The target was PTS sugar transporter subunit IIA.

Target sequence: MRLLDYLDPALIELHLPGTTKREILANLVSLLVAQGTVPSRADLLDSLLEREGLGSTGIGHGVAIPHGRCAVLEQPAIVFARSDAEVDFDSIDGLPTRIFFLLVAPDNGGNEHLHLLAKVARLMRDAATRAKLLDCERPEQVLELFGTQDPA

Starting binder sequence: MSYFDEFLELAEKHSSKYMDEFGNLVILAQEVVDAKDKDKEYLEKLKKQFKKTLKLFVKENPGDGKEIAKEALKLVKKILAEGDQ

The predicted pose of the binder on its target:
């Protein structure tokens, strides 16, 4: 499985608005609603906030990987976003977050979802990959980066 | 097969009931693999967060949570003791 196979340019936002964890999560979900991936924001946003209550998804190094479930999905969906602002996401290393991966899975897609989460975490450990993501100006550049960093 | 692969198998075994909780744990376990031998201070923060996440998991799931957490902790300890990356 390749991360690139789950990335849609319409779900790549390089100027994500928001200054709080709740605003960031709400804005990430709104991208899925606008693209038509999920029908409305409320249930998914509640799921993401509940999941955050189990422990922050801000993993450090400027990266957060919020994740949750959405029963209407047939396969996992991924949003990649970057914020111009540094956001306090209650991260493990105490540092602010600018890079966000939202991963949402159908109720019965747990194994695929878990593997995608591990892959994102592994890729985000690489400082050069993070630096390139911060320099991207167009969604196509994000796709190209993951095409080279996570080949089949 | 690596001990991280065994951790993923444990997570898959419990994904129908505990997908969100194992999502957190899988991310943390992957970070441990990547940080060990490279970033000692960050690794200590990861270990603390992993134990905190397991403590909450046990508190929230009194039926099977303790046994699952023991298995998860055992595998992360094996990852930490592994000589390869």
């Amino acid at each position: 499985m390749r991360l690139l196979d789950y990335l849609d340019p319409a779900l790549i936002e390089l100027h994500l608005p928001g200054t709080t964890k709740r605003e960031i999560l709400a804005n990430l979900v709104s991208l899925l609603v606008a693209q038509g991936t999920v029908p409305s924001r409320a249930d998914l946003l509640d799921s993401l906030l509940e999941r955050e209550g189990l422990g922050s998804t801000g993993i450090g190094h400027g990266v957060a990987i919020p994740h949750g479930r959405c029963a209407v999905l047939e396969q996992p969906a991924i949003v990649f976003a970057r914020s111009d602002a540094e956001v306090d996401f209650d991260s493990i290393d105490g540092l602010p977050t600018r890079i966000f991966f939202l991963l949402v899975a159908p109720d019965n897609g747990g194994n695929e979802h878990l593997h995608l989460l591990a892959k994102v975490a592994r890729l985000m450990r690489d400082a050069a990959t993070r630096a390139k993501l911060l320099d991207c100006e167009r969604p196509e550049q994000v796709l190209e980066l993951f095409g080279t960093q996570d080949p089949a | 097969m690596s001990y991280f692969d065994e951790f993923l198998e444990l997570a898959e075994k419990h994904s129908s009931k505990y997908m969100d909780e194992f999502g957190n744990l899988v991310i943390l376990a992957q970070e441990v693999v990547d940080a060990k031998d490279k970033d000692k201070e960050y690794l200590e923060k990861l270990k603390k967060q992993f134990k905190k996440t397991l403590k909450l998991f046990v508190k929230e799931n009194p039926g099977d949570g303790k046994e699952i957490a023991k298995e998860a902790l055992k595998l992360v300890k094996k990852i930490l003791a592994e000589g390869d990356q």

All structures and effects described here were computed by comparing predicted complexes, and none was measured.

The first candidate, F4→W + M19→N + V26→Y in the binder, was predicted to destabilize the complex greatly. M19, on the second helix, had lain against the target's R69, D107, G110 and H113, whereas the shorter, polar asparagine only grazed R69. W4 lost the phenylalanine's contact with target A118, Y26 still reached that alanine, and the binder shifted. Lost packing at position 19 was a plausible cause, though the three replacements were not separated.

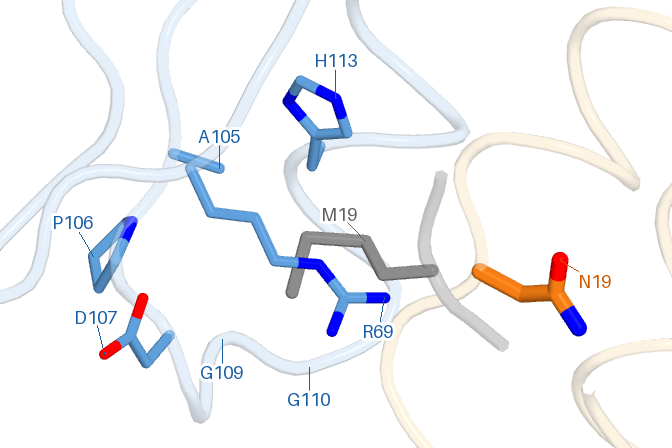
M19→N beside target R69, G110 and H113, with the old side chain in gray, the new one in orange and target residues in blue. These views use one predicted model apiece and draw its polar contacts as dashes; only those that persist from model to model count as bonds in the text.

L8→H, on the binder's first helix, gave much weaker predicted binding than the start. The leucine had only brushed target L114 and H115. Histidine settled against target N111 and H115, but the binder moved, and its E12 lost both its packing with N111 and its hydrogen bond to H115. The new ring may have competed with E12 for the same partners.

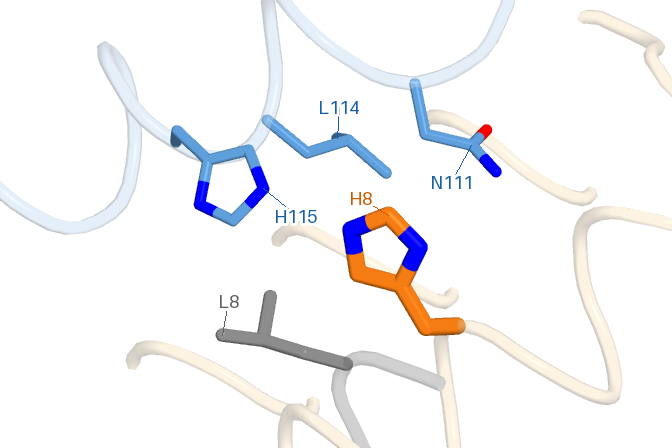
L8→H with target N111, L114 and H115.

With S15→N, predicted binding again fell far below that of the start. The serine had rested on target G110 and hydrogen-bonded to N111, while asparagine made only glancing contact there. Binder M19 also came away from target D107, G110 and H113, suggesting that the larger amide fitted poorly beside this loop and disturbed the neighboring packing.

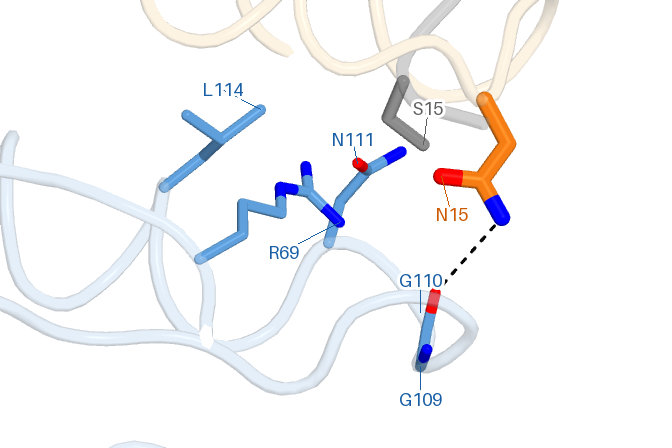
S15→N among target R69, G109, G110 and N111.

The combination E21→R + A35→R + Q49→R was predicted to destabilize the complex severely. R35 gained a hydrogen bond to target H61, and R49 bonded to the target backbone at S56 and D90 while staying against I92. R21, however, put a positive charge close to target R51, and binder S15 lost its bond to target N111. Repulsion and that loss may have outweighed the new bonds.

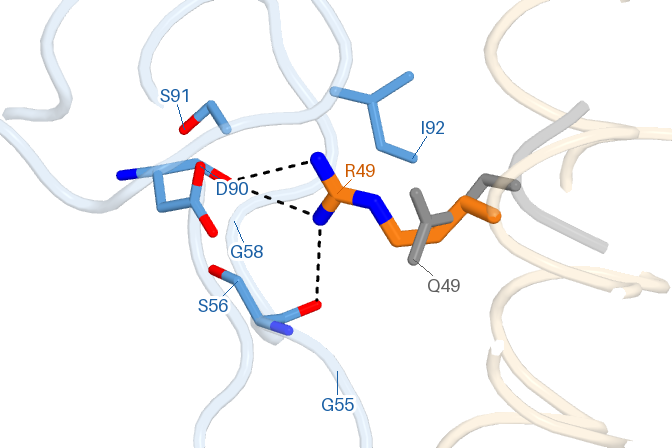
Q49→R near target S56, D90 and I92.

A11→L + L28→V + D39→K also made predicted binding much weaker. The original residues had been at the margins of the interface, lightly touching target L114, I92 and R125, respectively. The altered binder could not be placed reliably on the target, so no new contacts were available to explain the result.

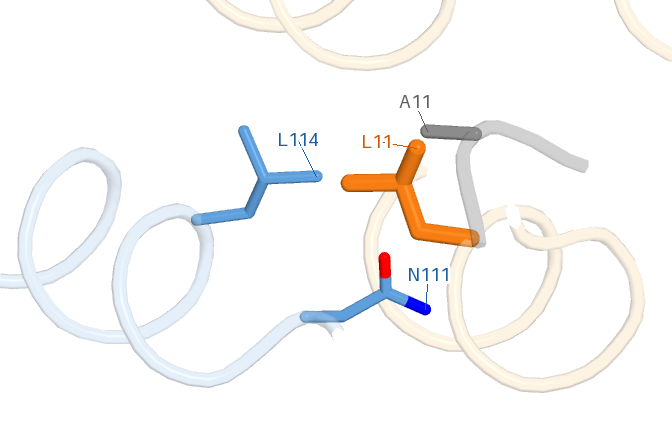
A11→L with target N111 and L114.

F22→M was predicted to stabilize the complex, and this candidate became the best design so far. Both side chains only skimmed target L114, and the differences appeared nearby. Binder S15 moved its hydrogen bond from target N111 to H113, and binder M19 exchanged target G110 for A105. The flexible methionine may have let the first two helices settle differently, since its own contact did not account for the gain.

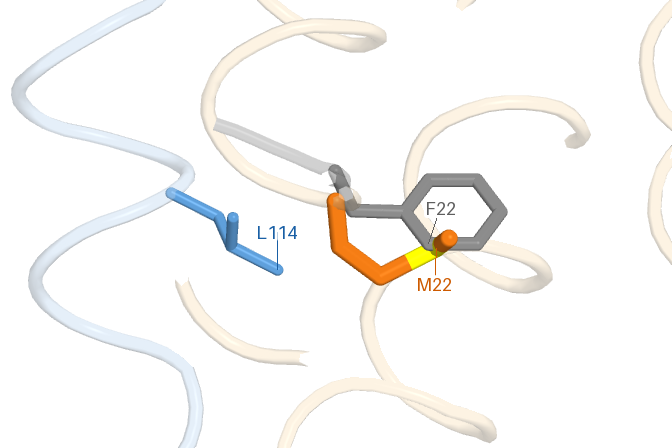
F22→M next to target L114.

Added to the M22 design, L28→E + E31→L + K38→A weakened predicted binding sharply. E31 had touched target I59 and hydrogen-bonded to H61. Leucine, whose side chain cannot form that bond, lay against target A121 and R125 instead, while E28 met I59 and A38 had no lasting partner. The binder changed position, losing the bond from its S15 to target H113 and the packing of its M19 with target R69 and A105. That wider disruption probably contributed.

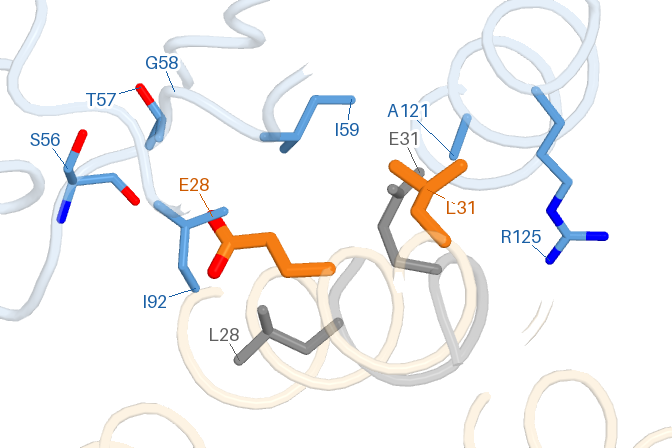
E31→L and L28→E with target I59, I92, A121 and R125.

Predicted binding grew stronger with S2→T + M19→F + N24→Q, and all three were carried forward alongside M22. F19 kept the methionine's contacts with target R69, A105 and H113 and met G68 in place of P106. Q24 stayed against target R51 without the asparagine's hydrogen bond, and T2 remained off the interface. Target R69 lost its salt bridge to binder D20 but gained a backbone hydrogen bond with binder S16. A broad aromatic ring plausibly filled the site at position 19 better, although no candidate tested it alone.

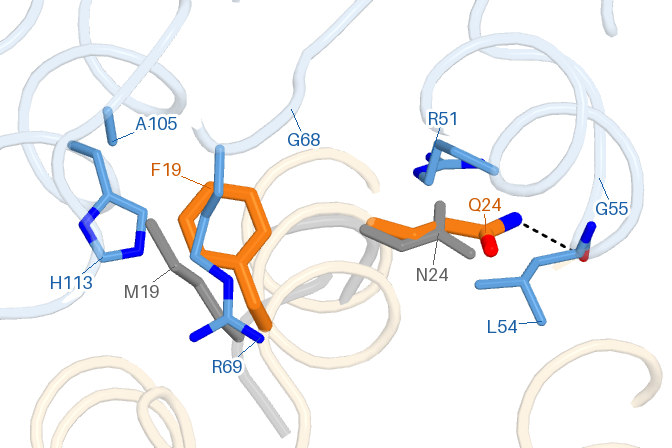
M19→F and N24→Q with target R51, G68, R69, A105 and H113.

Against this new best design so far, Q30→E + D39→N + L46→E was predicted to be strongly destabilizing. E30 preserved the glutamine's packing and added a salt bridge to target R122, while N39 gave up a faint contact with target R125. On the binder's third helix, E46 lost the leucine's contact with target I92, and Y42 lost both I92 and its bond to the target backbone at I59. Putting a charge into this hydrophobic cluster may have cost more than the salt bridge returned.

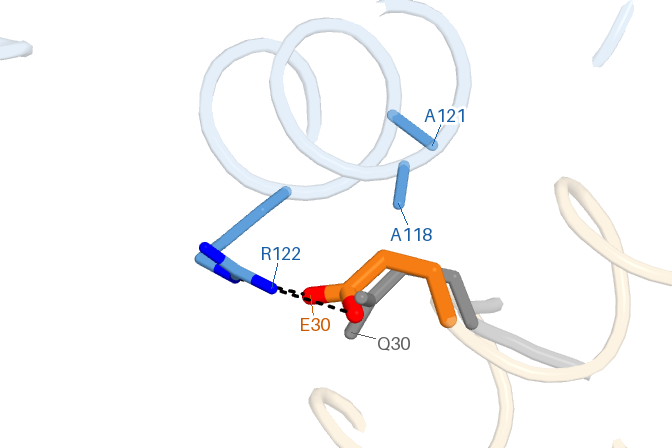
Q30→E facing target A118, A121 and R122.

D20→E left predicted binding essentially unchanged and was not kept. The longer acid still lay against target R51, formed a salt bridge with R69, and added a hydrogen bond to S47 and a backbone hydrogen bond with H67. Binder E21 meanwhile left target L54. The extra polar contacts brought no net benefit, perhaps because they were offset by the cost of shedding water and ordering a longer side chain.

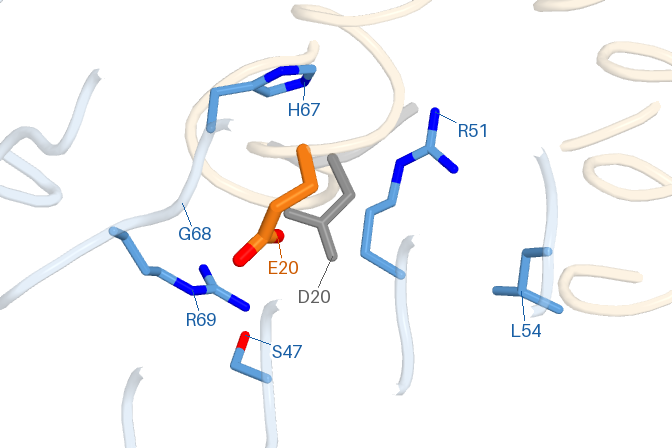
D20→E among target S47, R51, H67 and R69.

At the same position, D20→A weakened predicted binding. Alanine retained contact with target R51 and made a backbone hydrogen bond with H67, while binder Y42 lost target D93. Since glutamate had been tolerated, a negative charge near target R51 and R69 seemed useful even without a direct salt bridge.

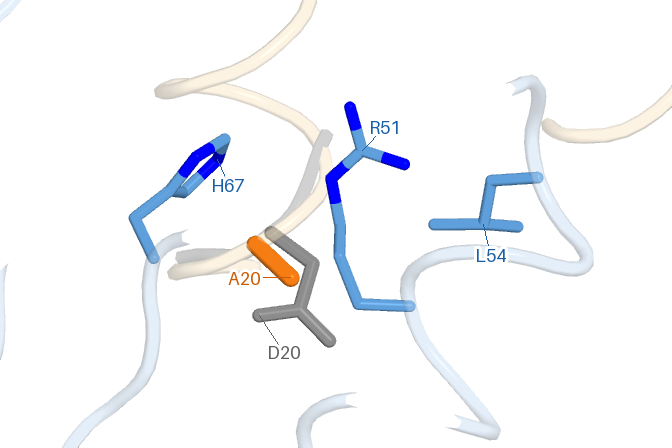
D20→A with target R51, L54 and H67.

The candidate Q24→N + Q30→E + E31→A was predicted to destabilize the complex. N24 recovered its hydrogen bond to target R51, and E30 paired with target R125 but no longer touched A118. A31 gave up only marginal contacts. Elsewhere, binder V26 lost target L114 and binder Y42 lost target I92. Those nonpolar losses may have mattered, though other packing was gained and no single replacement could be blamed.

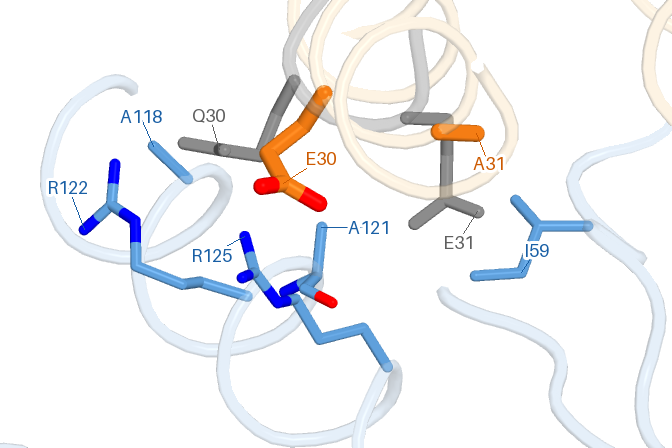
Q30→E and E31→A near target I59, A118, A121, R122 and R125.

A large drop in predicted binding followed S15→A + S16→G + D20→A. A15 lacked the hydroxyl that had bonded to target H113, and instead touched L114 and made a backbone hydrogen bond with R69. G16 lost the serine's backbone bond with that arginine. Because D20→A alone had done less harm, the serine replacements probably added to the damage, through the missing H113 bond or glycine's tendency to loosen a helix.

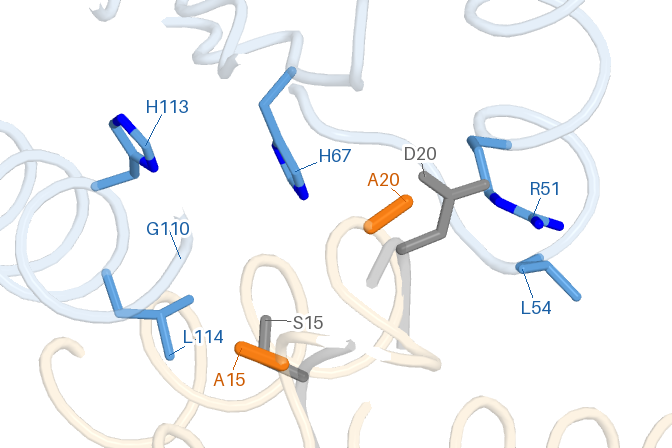
S15→A and D20→A with target R51, H67, H113 and L114.

E6→K + Q24→K + E31→A was predicted to stabilize the complex, and these replacements joined the best design so far. Where Q24 had leaned on target R51, lysine donated a hydrogen bond to the target backbone at G55. Neither K6 nor A31 held a lasting contact. Binder D20 gained a backbone bond with target H67, and binder K45 took over from Y42 against target D93. The long reach of K24 to a loop carbonyl was the most visible explanation, but the accompanying changes in charge could also have helped.

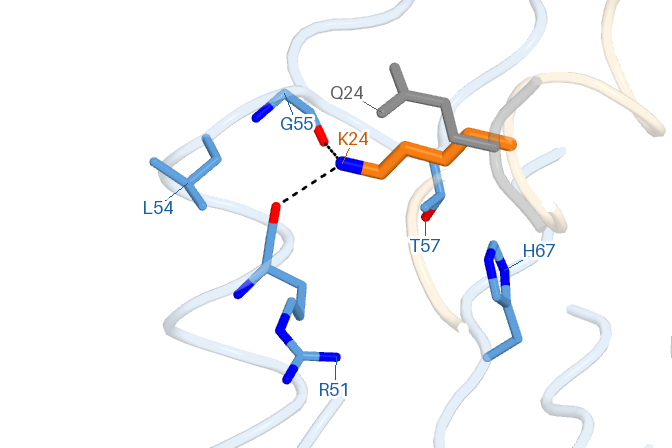
Q24→K beside target R51, G55 and H67.

On that background, D34→Y gave weaker predicted binding. The aspartate had sat against target R122 and R125, forming a salt bridge with R122. Tyrosine kept R125 and bonded to its backbone but lost R122, and binder Y42 and L46 came off target I92. A small acid appeared to suit this pair of arginines better than a bulky neutral ring.

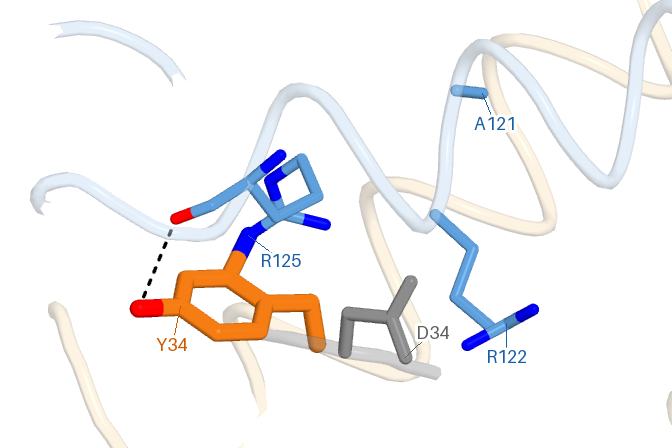
D34→Y with target A121, R122 and R125.

Predicted binding was far weaker after L8→Y + F19→Y + K24→D, although each new residue found a polar partner. Y8 hydrogen-bonded to target H115, Y19 bonded to the target backbone at G68, and D24 traded target G55 for a salt bridge with R51 and a bond to H67. The binder's first helix, however, lost the links from F4, S15 and S16 to target A118, H113 and R69, respectively. Accommodating the larger side chains may have pulled it out of place.

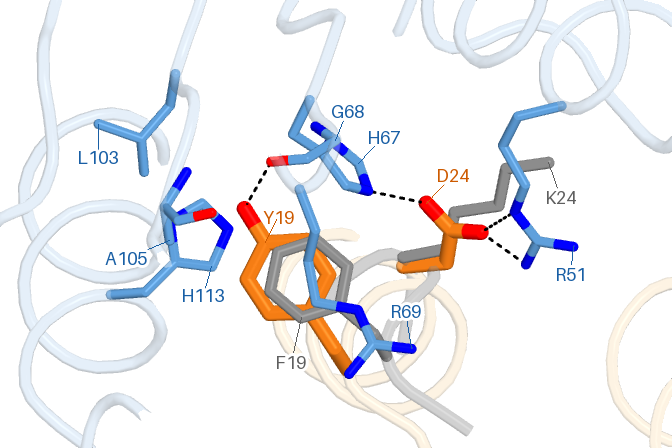
F19→Y and K24→D among target R51, H67, G68, R69 and H113.

The single replacement V26→M was predicted to destabilize the complex greatly. Valine had fitted against L114 and A118 on a target helix. Methionine met L117 and A118, and the binder shifted, separating its S15 from target H113 and its I27 from target I65. This spot seemed to need a compact side chain, a reading consistent with the earlier candidate containing Y26.

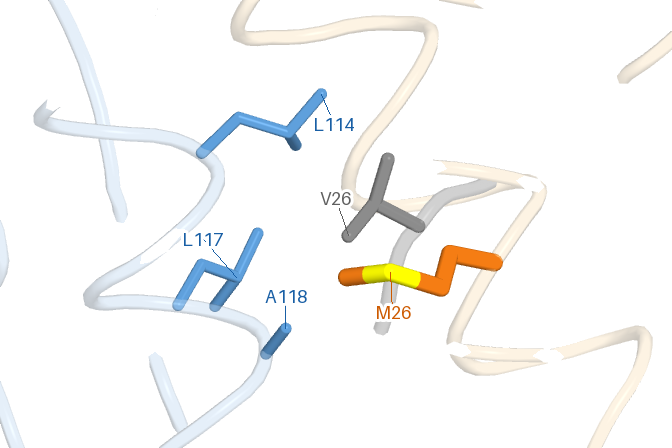
V26→M against target L114, L117 and A118.

L8→A + D20→H + E60→S led to much weaker predicted binding. L8 had by then been resting on target L114 and H115, and alanine left only faint contact with that helix. H20 lay against target E50, R51 and L54 but lacked the aspartate's charge and its backbone bond with H67. Binder position 60 had no stable target contact in either form. The binder moved and its K24 lost the bond to target G55, probably in response to the changes at positions 8 and 20.

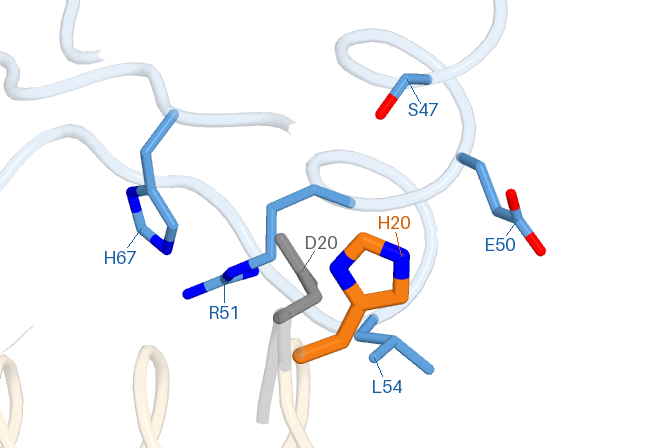
D20→H near target E50, R51, L54 and H67.

The best design overall carried S2→T + E6→K + M19→F + F22→M + N24→K + E31→A. Its predicted binding was far stronger than that of the start, and its interface was modelled with confidence.

Final binder sequence: MTYFDKFLELAEKHSSKYFDEMGKLVILAQAVVDAKDKDKEYLEKLKKQFKKTLKLFVKENPGDGKEIAKEALKLVKKILAEGDQ

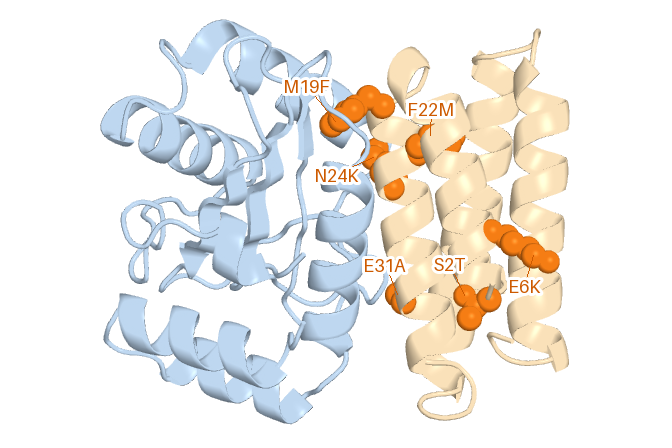
The whole final complex, with the target in pale blue, the binder in pale orange and side chains that differ from the start as orange spheres.

The predictions favored a binder whose second helix carried the center of the interface. That meant phenylalanine at 19 against target H67, G68, R69, A105 and H113, a compact valine at 26 against target L114 and A118, and isoleucine at 27 against target I65 and L117. Around these, they favored an acid at 20 near target R51, lysine at 24 reaching the target's G55 backbone, glutamine at 30 along target A118 to R122, and aspartate at 34 paired with R122. Methionine was preferred to phenylalanine at 22, while the support for F19, K24 and Q30 came only from combined replacements.

On the flanks, the predictions favored keeping binder L8 and E12 against target L114 and H115, a small hydroxyl at 15 for target H113, and binder Y42 and L46 around target I92. They disfavored larger residues at 15 and 26, histidine at 8, and removal of the acid at 20 or 34, with less direct evidence against arginine at 21 and glutamate at 46. New hydrogen bonds and salt bridges seldom strengthened predicted binding when established packing was lost, and every candidate reported here as shifting the binder was predicted to bind much more weakly.